Side-chain preferences of a minibinder against a Pristionchus ADP ribosylation factor

The binder covered a largely aromatic surface of a Pristionchus ADP ribosylation factor, formed by a short helix and neighboring strands and bordered by polar loops.

Target sequence: MGILYSSCIPNRDCKIVIMGLEGGGKTSLINWIKEGKAPEQPPQVTYSFNYFEYSKYGYSMKMFDIGGTDRKTTFWRHFLAGAHALIYVVDSSDFTRLGEAREQLHKILGFESMQGVRTLIFANKIDLQERKICKVASVELIRKELGLDNSFHQWCIEPCSAVTGAGVDTGLKWVLQGN

Starting binder, 75 residues: HLSEAERRARAERISKRLSRRLRGALERLRADPFDQAAEDEIDRVMDLFHQNGLEPSIPLIQEFMDVLDEADAAQ

Predicted structure:
């Protein structure tokens, strides 16, 4: 009973930037984080910015979902500034875009403000293989294709599904706590 | 020497001035997606926010992102 009163320790504030190619399921993942279920309607794939606050695991998170239009890349350094962690979402069922994801990811990580920032790769859409709709890229393949072997950033690849919630909590804990 | 309340008031005044400049540049870019001077002003204002340890409000960041999406669609 005594340790229950030690919950007076305030949450740590942090900024989380969420990025990834369009169609990778960023918006569905965000909805799962916020509501604990897949969205009732398919999320709109847009160029819009999405912001939300979320508190869990001893952190008060300000989550910035930045769309990837060409004009926005000019100003990325301003939106990435102060990030405590990056969440990069990959469609693991789309083998053909892993090279494009690699290029975008390394452009993001190349900014000075991103030095030392922990990077979680959500390998999303594993439910498609579980439902026998298609094969998904293995963690090993994603690691190689994203060029993470030579990265100086601390990173983790977490297979996940925005539909079932698989891997979401595990990935968030890792990116916040670094275990 | 400045009190904590005086420091907050100064930061608020700076934030208001930078926000007005940012909105003005965003209006120019919305009206003309090829307005390079407006883009340069946006970049300068965002640097000034950072240099002062400030950020635009979330609604203003949302407006910023909307203007960029509109400008891309016009190209």
């Amino acid at each position: 009973m005594g340790i229950l009163y030690s919950s007076c320790i305030p949450n740590r504030d942090c900024k989380i930037v969420i990025m990834g190619l369009e169609g990778g399921g960023k918006t569905s993942l965000i909805n799962w984080i916020k509501e604990g279920k897949a969205p009732e309607q398919p999320p709109q794939v847009t160029y819009s910015f999405n912001y939300f606050e979320y508190s869990k695991y001893g952190y008060s998170m300000k989550m910035f979902d930045i769309g990837g239009t060409d004009r926005k890349t000019t100003f990325w350094r301003h939106f990435l500034a102060g990030a405590h962690a990056l969440i990069y979402v990959v469609d693991s069922s789309d083998f053909t875009r892993l090279g494009e994801a690699r290029e975008q990811l390394h452009k993001i990580l190349g900014f000075e403000s991103m030095q030392g920032v922990r990077t979680l790769i959500f390998a999303n859409k594993i439910d498609l293989q579980e439902r026998k709709i298609c094969k998904v890229a293995s963690v090993e393949l994603i690691r190689k294709e994203l060029g993470l072997d030579n990265s100086f950033h601390q990173w983790c690849i977490e297979p996940c599904s925005a539909v079932t919630g698989a891997g979401v909590d595990t990935g968030l804990k890792w990116v916040l706590q670094g275990n | 020497h400045l009190s904590e309340a005086e420091r907050r008031a100064r930061a608020e005044r700076i934030s208001k001035r930078l926000s007005r400049r940012l909105r003005g540049a965003l209006e120019r870019l919305r009206a003309d997606p090829f307005d390079q001077a407006a883009e340069d002003e946006i970049d300068r204002v965002m640097d000034l926010f950072h240099q002062n340890g400030l950020e635009p409000s979330i609604p203003l960041i949302q407006e910023f992102m909307d203007v960029l999406d509109e400008a891309d669609a016009a190209q």

On the target, the helix presented F75, R77, H78 and F79, the strands F49, Y51 and F64, and the loops Y47, S48, T69, R71 and K72. The binder's second helix lay against the target helix, while its third reached from the strands to the loops. All structures and changes in binding described here came from computation, not experiment. Mutations refer to the binder, and each design was compared with its parent, the best design up to that point.

1. L68V was predicted to weaken binding greatly. In the third helix, leucine had packed against the target's R71, K72 and F75, whereas valine reached F75 and F79. Binder P33 also lost its backbone hydrogen bond to R71. In this background the shorter side chain seemed to loosen the hold on the loop, and the starting design remained the parent.

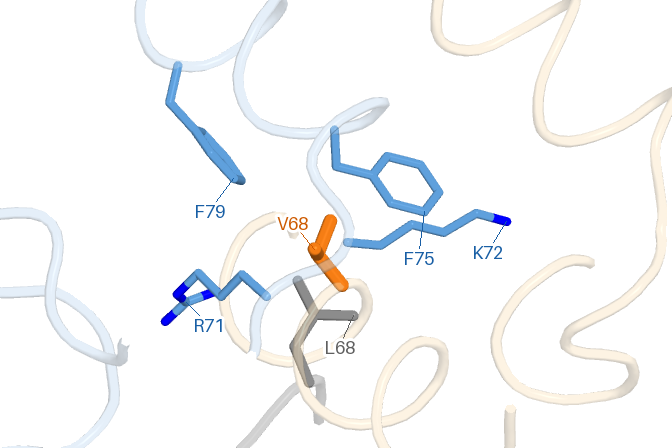
L68V beside target R71, K72, F75 and F79, with the old side chain in gray, the new one in orange and target residues in blue. Throughout, dashed lines are the polar contacts of just the one model drawn; the text counts only contacts that most of the models share.

2. Q62F, F64P and D69N together scored far below the parent and were discarded. The original residues had touched target F49, F75 and F79 and formed a salt bridge with K72, but the variant could not be placed reliably. Proline probably disrupted the third helix, although its effect was not isolated.

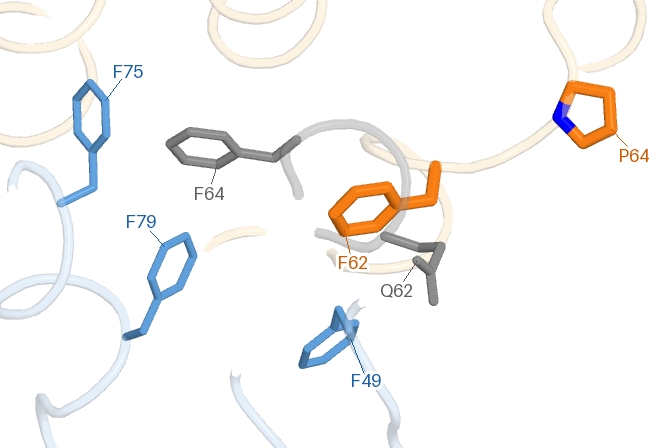
Q62F and F64P near target F49, F75 and F79, with the variant laid onto the parent's pose.

3. D43N, in the second helix, was predicted to stabilize the complex. Asparagine gave up the aspartate's salt bridge with target R77, kept the hydrogen bond to H78 and gained contact with F75. A neutral amide may have sat more easily beside that ring, while binder D47 still paired with R77. This design became the parent.

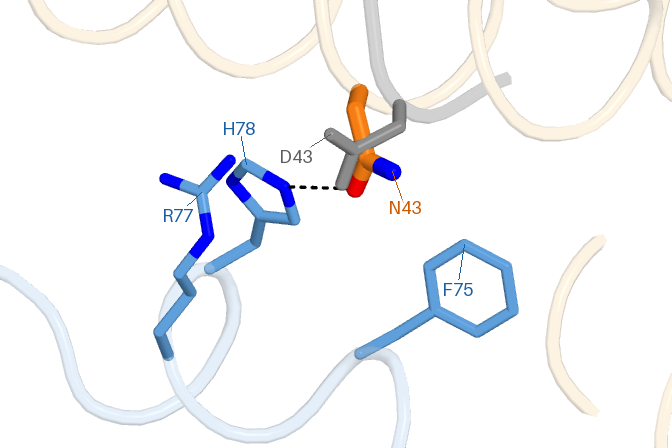
D43N with target F75, R77 and H78.

4. F64L was computed to be strongly unfavorable. The binder's phenylalanine had spanned target F75 and F79, but leucine touched only F79, and binder L68 lost contact with R71. With these neighbors, leucine apparently covered too little of the aromatic pair, and the mutation was dropped.

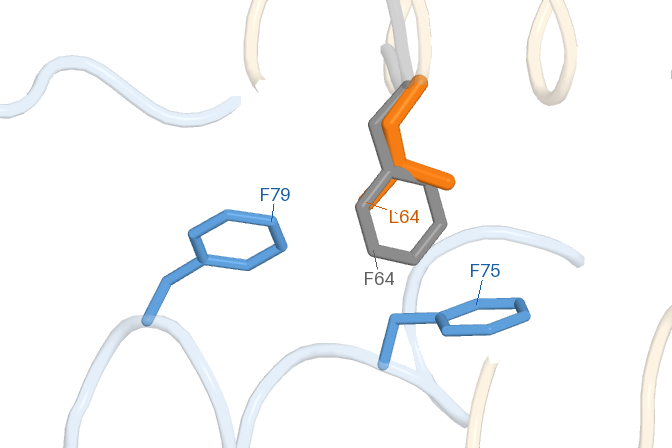
F64L with target F75 and F79.

5. Combining N43D, F64L and D72E was predicted to destabilize the complex substantially, leaving the parent unchanged. D43 recovered the salt bridge with target R77 at the expense of F75, which L64 again failed to reach. E72 kept the hydrogen bond to target T69 but lost that to the R71 backbone. F64L had been costly alone and could have explained much of the result.

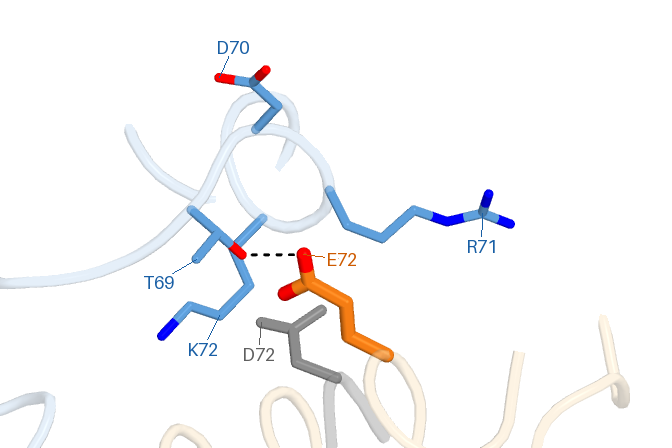
D72E with target T69, D70, R71 and K72.

6. The design carrying E27A, N43D and F64Y scored far below the parent and was set aside. Position 27, in the first helix, made no lasting target contact in either form. D43 exchanged target F75 and H78 for T74, and Y64 kept F75 but lost F79. Binder E39 and I42 also left F75, suggesting that the second helix was less well seated.

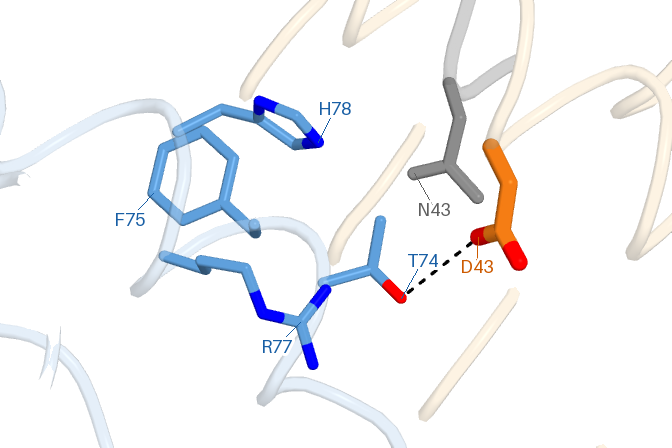
N43D with target T74, F75, R77 and H78.

7. D47G was predicted to weaken binding and was not retained. The aspartate's salt bridge with target R77 disappeared, and glycine only grazed H78. Both the missing charge pair and glycine's low helix propensity could have contributed.

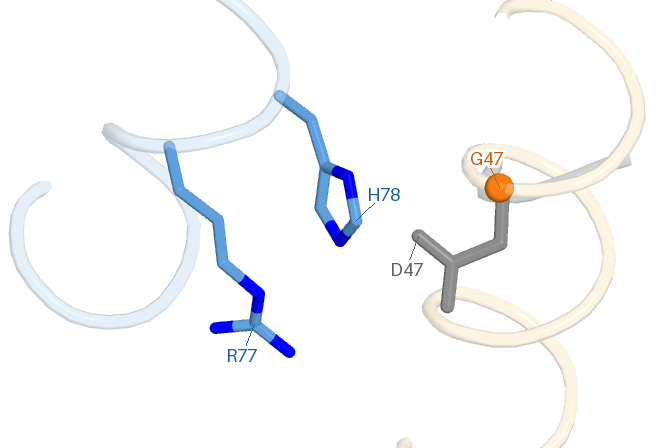
D47G with target R77 and H78.

8. Together, I42L, E55Q and Q75L were computed to be highly unfavorable, and none was kept. L42 packed against target F75 as isoleucine had, and binder position 75 remained at the fringe of R71. The clearest change was in a binder loop, where Q55 lost the glutamate's salt bridge with target K15, but the cost could not be assigned to it alone.

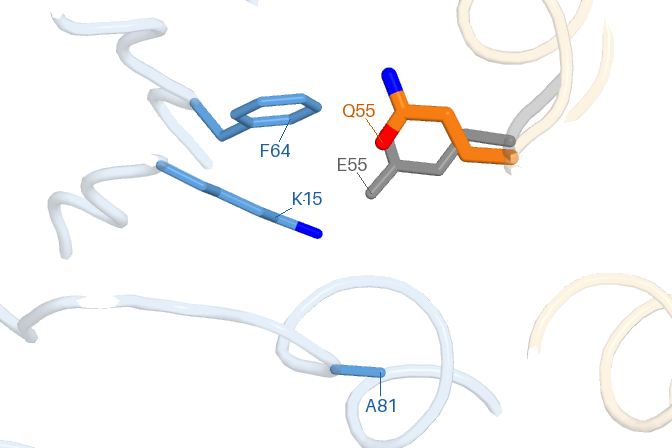
E55Q with target K15, F64 and A81.

9. I61M, L68V and A71V jointly scored above the parent and replaced it. M61 retained target F49 and F79, V68 lay against D70 and F75, and V71 lost the alanine's contact with R71. Elsewhere, binder Q62 gained target Y47 and a hydrogen bond to the F49 backbone, while M65 reached S48. The third helix seemed to have settled toward the strand, perhaps accommodating a valine that had been unfavorable alone.

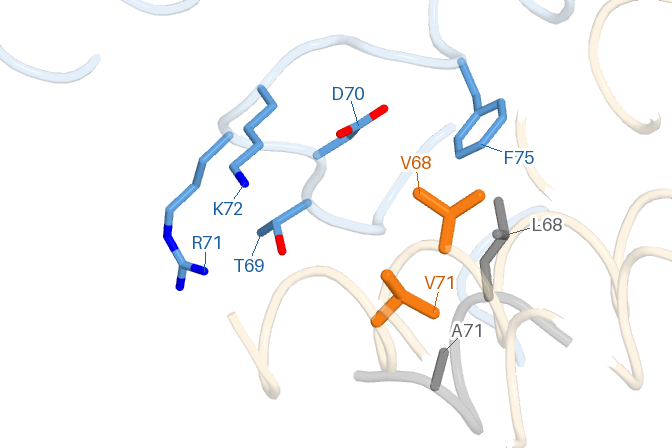
L68V and A71V with target T69, D70, R71, K72 and F75.

10. A large predicted loss of binding followed M46Q, I58M and D72Q, which were rejected. In the parent, M46 had rested on target H78, I58 on Y51, and D72 had bonded to T69 and R71. The variant yielded no dependable binding geometry, so the three mutations could not be told apart.

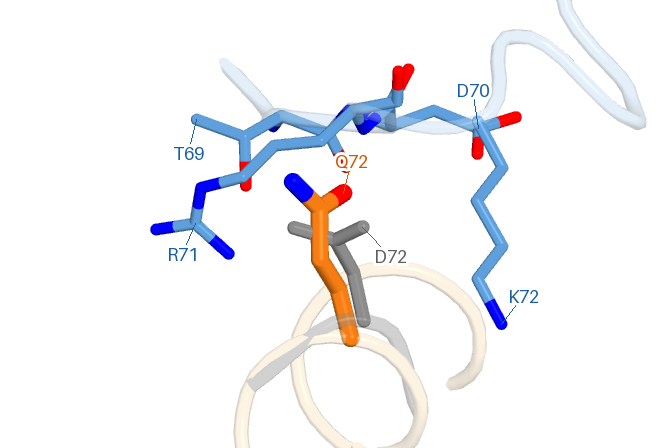
D72Q near target T69, D70, R71 and K72, with the variant superimposed on the parent's pose.

11. L29V was computed to be unfavorable, and the parent stood. Leucine had reached from the first helix to target F75, whereas valine made no consistent contact, presumably because it was too short.

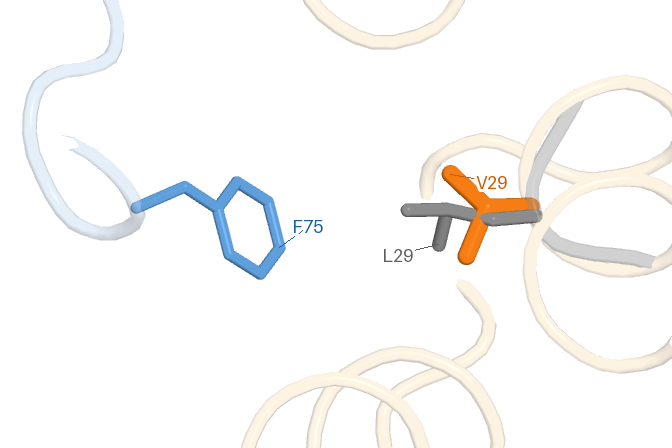
L29V with target F75.

12. The reversion M61I was predicted to destabilize the complex severely. Both side chains touched target F49 and F79, but with isoleucine, binder Q62 lost Y47, M65 lost S48, and D66 lost its hydrogen bond to the S48 backbone. Methionine therefore mattered in this background and was kept, possibly because its flexible, unbranched chain let the helix approach that edge of the site.

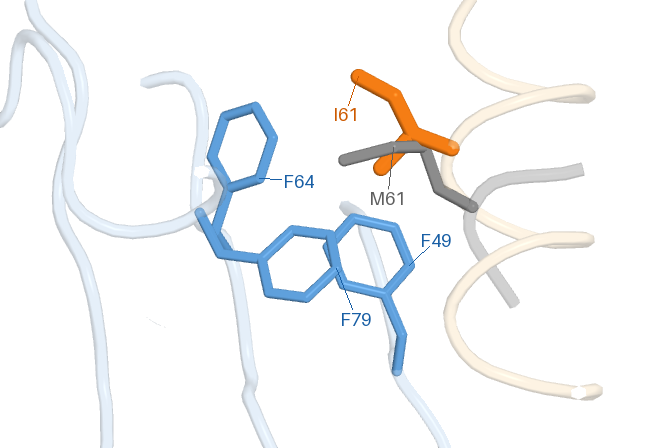
M61I with target F49, F64 and F79.

13. E39A scored far below the parent and was abandoned. Glutamate had packed against target T74 and F75, while alanine scarcely reached F75. Binder D66 and D69 also lost hydrogen bonds to the backbone of target S48 and T69. The long side chain in the second helix thus appeared to help position the wider interface.

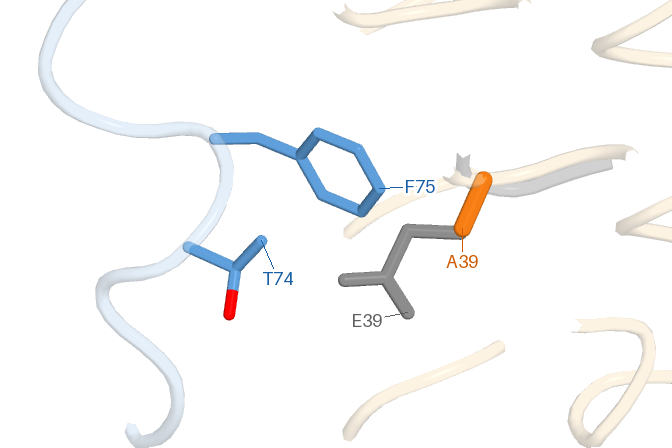
E39A with target T74 and F75.

14. I42V, Q62M and D66E were together predicted to weaken binding and were not carried forward. V42 still touched target F75. M62, however, traded Y47 and F49, including the backbone hydrogen bond, for Y51, and E66 lost the aspartate's hydrogen bonds to S48. Removing these polar anchors was a plausible cause, although neither was tested alone.

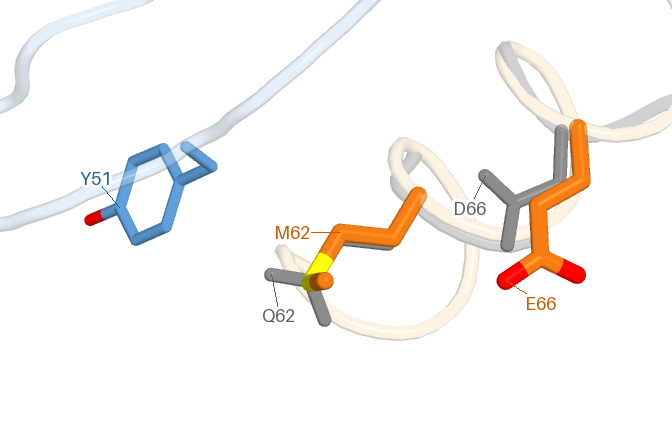
Q62M and D66E with target Y51, the parent binder laid onto the new pose.

15. L29Y, N43D and F64L were predicted to strengthen binding, and this design became the parent. Y29 only brushed target K72 and F75, and D43 exchanged F75 for the R77 salt bridge. L64 lost H78 but held both F75 and F79, unlike in designs 4 and 5, and binder M61 gained the target's F64. The repacked third helix may have made leucine acceptable, but no single mutation could be credited.

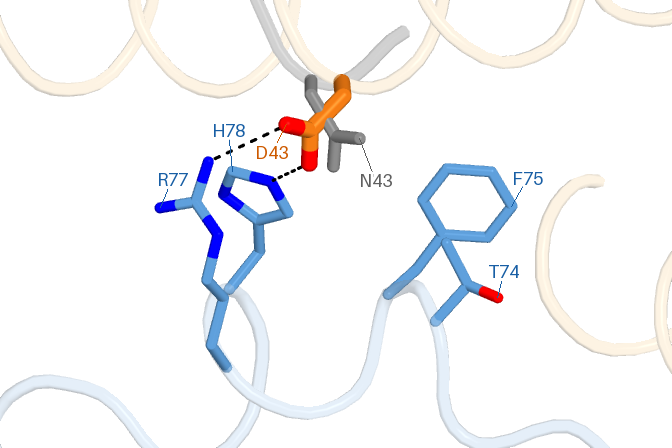
N43D with target T74, F75, R77 and H78.

16. Y29P, I58V and Q62P scored far below the parent and were discarded. I58 had packed against target Y51, and Q62 had hydrogen-bonded to F49 and N50. No trustworthy placement emerged for the variant. Lacking a backbone amide hydrogen, the prolines probably disturbed the first and third helices.

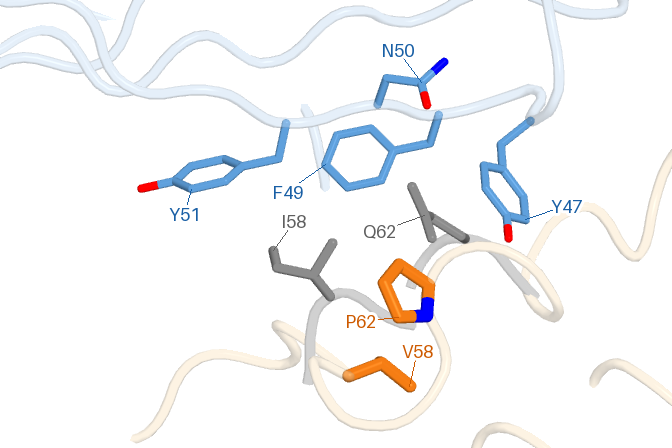
Q62P and I58V near target Y47, F49, N50 and Y51, with the variant overlaid on the parent's pose.

17. The combination of E39D, E55S and L64H was computed to be markedly unfavorable and was not adopted. D39 left target T74 and F75 for a salt bridge with K72, and S55 lost a marginal contact with the target's F64. H64 still touched F75 and F79, but its polar ring may have suited them poorly. Binder Q62 and D66 also lost contacts with Y47 and the S48 backbone.

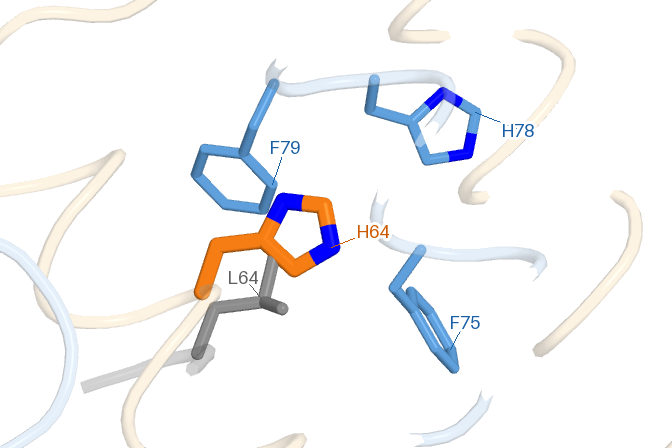
L64H with target F75, H78 and F79.

18. E39L, I42K and D72G were predicted to weaken binding sharply, so the parent was retained. L39 lost target T74 and hardly met F75, while K42 kept F75 and added a hydrogen bond to H78. G72 gave up the aspartate's hydrogen bonds to T69 and R71 and its salt bridge with R71. The binder shifted on the target, consistent with the loss of two anchors.

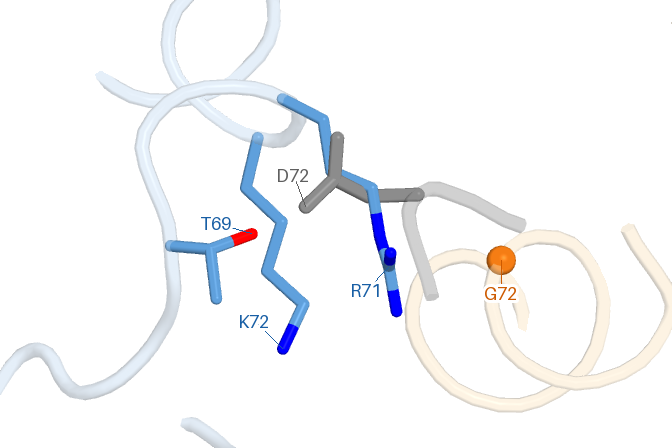
D72G with target T69, R71 and K72.

Design 15 was the best overall, scoring far above the starting binder with a confidently modelled interface. It carried L29Y, I61M, F64L, L68V and A71V, with position 43 restored to aspartate.

Final binder: HLSEAERRARAERISKRLSRRLRGALERYRADPFDQAAEDEIDRVMDLFHQNGLEPSIPLMQELMDVVDEVDAAQ

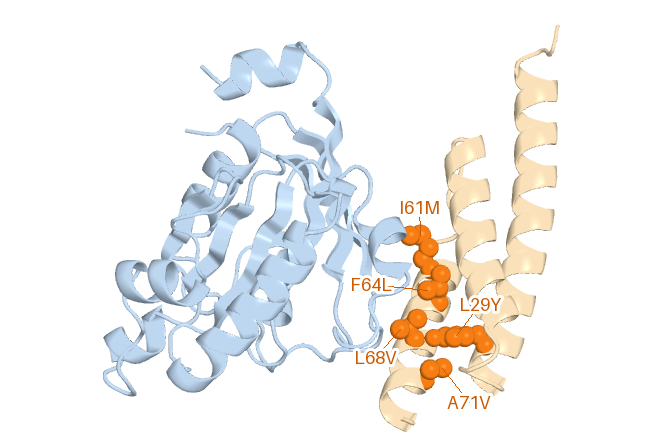
The whole final complex, with the target in pale blue, the binder in pale orange and side chains that differ from the start as orange spheres.

The predictions favored a nonpolar center over the target's aromatic residues. Binder I42, L64 and V68 covered F75, M61 and M65 covered F49 and F79, M46 and H50 met H78, and I58 met Y51. Methionine at 61 had direct support from its reversion. Leucine at 64 and valine at 68 were unfavorable alone and advanced only in combinations that included M61, so side-chain size had to be judged with its neighbors.

Around this center, the predictions favored polar side chains of suitable reach: glutamate at binder position 39 for target T74 and F75, aspartate at 47 for R77, glutamine at 62 for F49 and N50, and aspartates at 66, 69 and 72 for S48, T69 and R71. Position 43 accepted asparagine or aspartate, depending on context, both able to hydrogen-bond to H78. The computed outcomes argued against shortening the side chains at 29, 39 and 47 and, less directly because other mutations accompanied them, against helical prolines, polar rings at 64 and replacement of Q62, D66 or D72.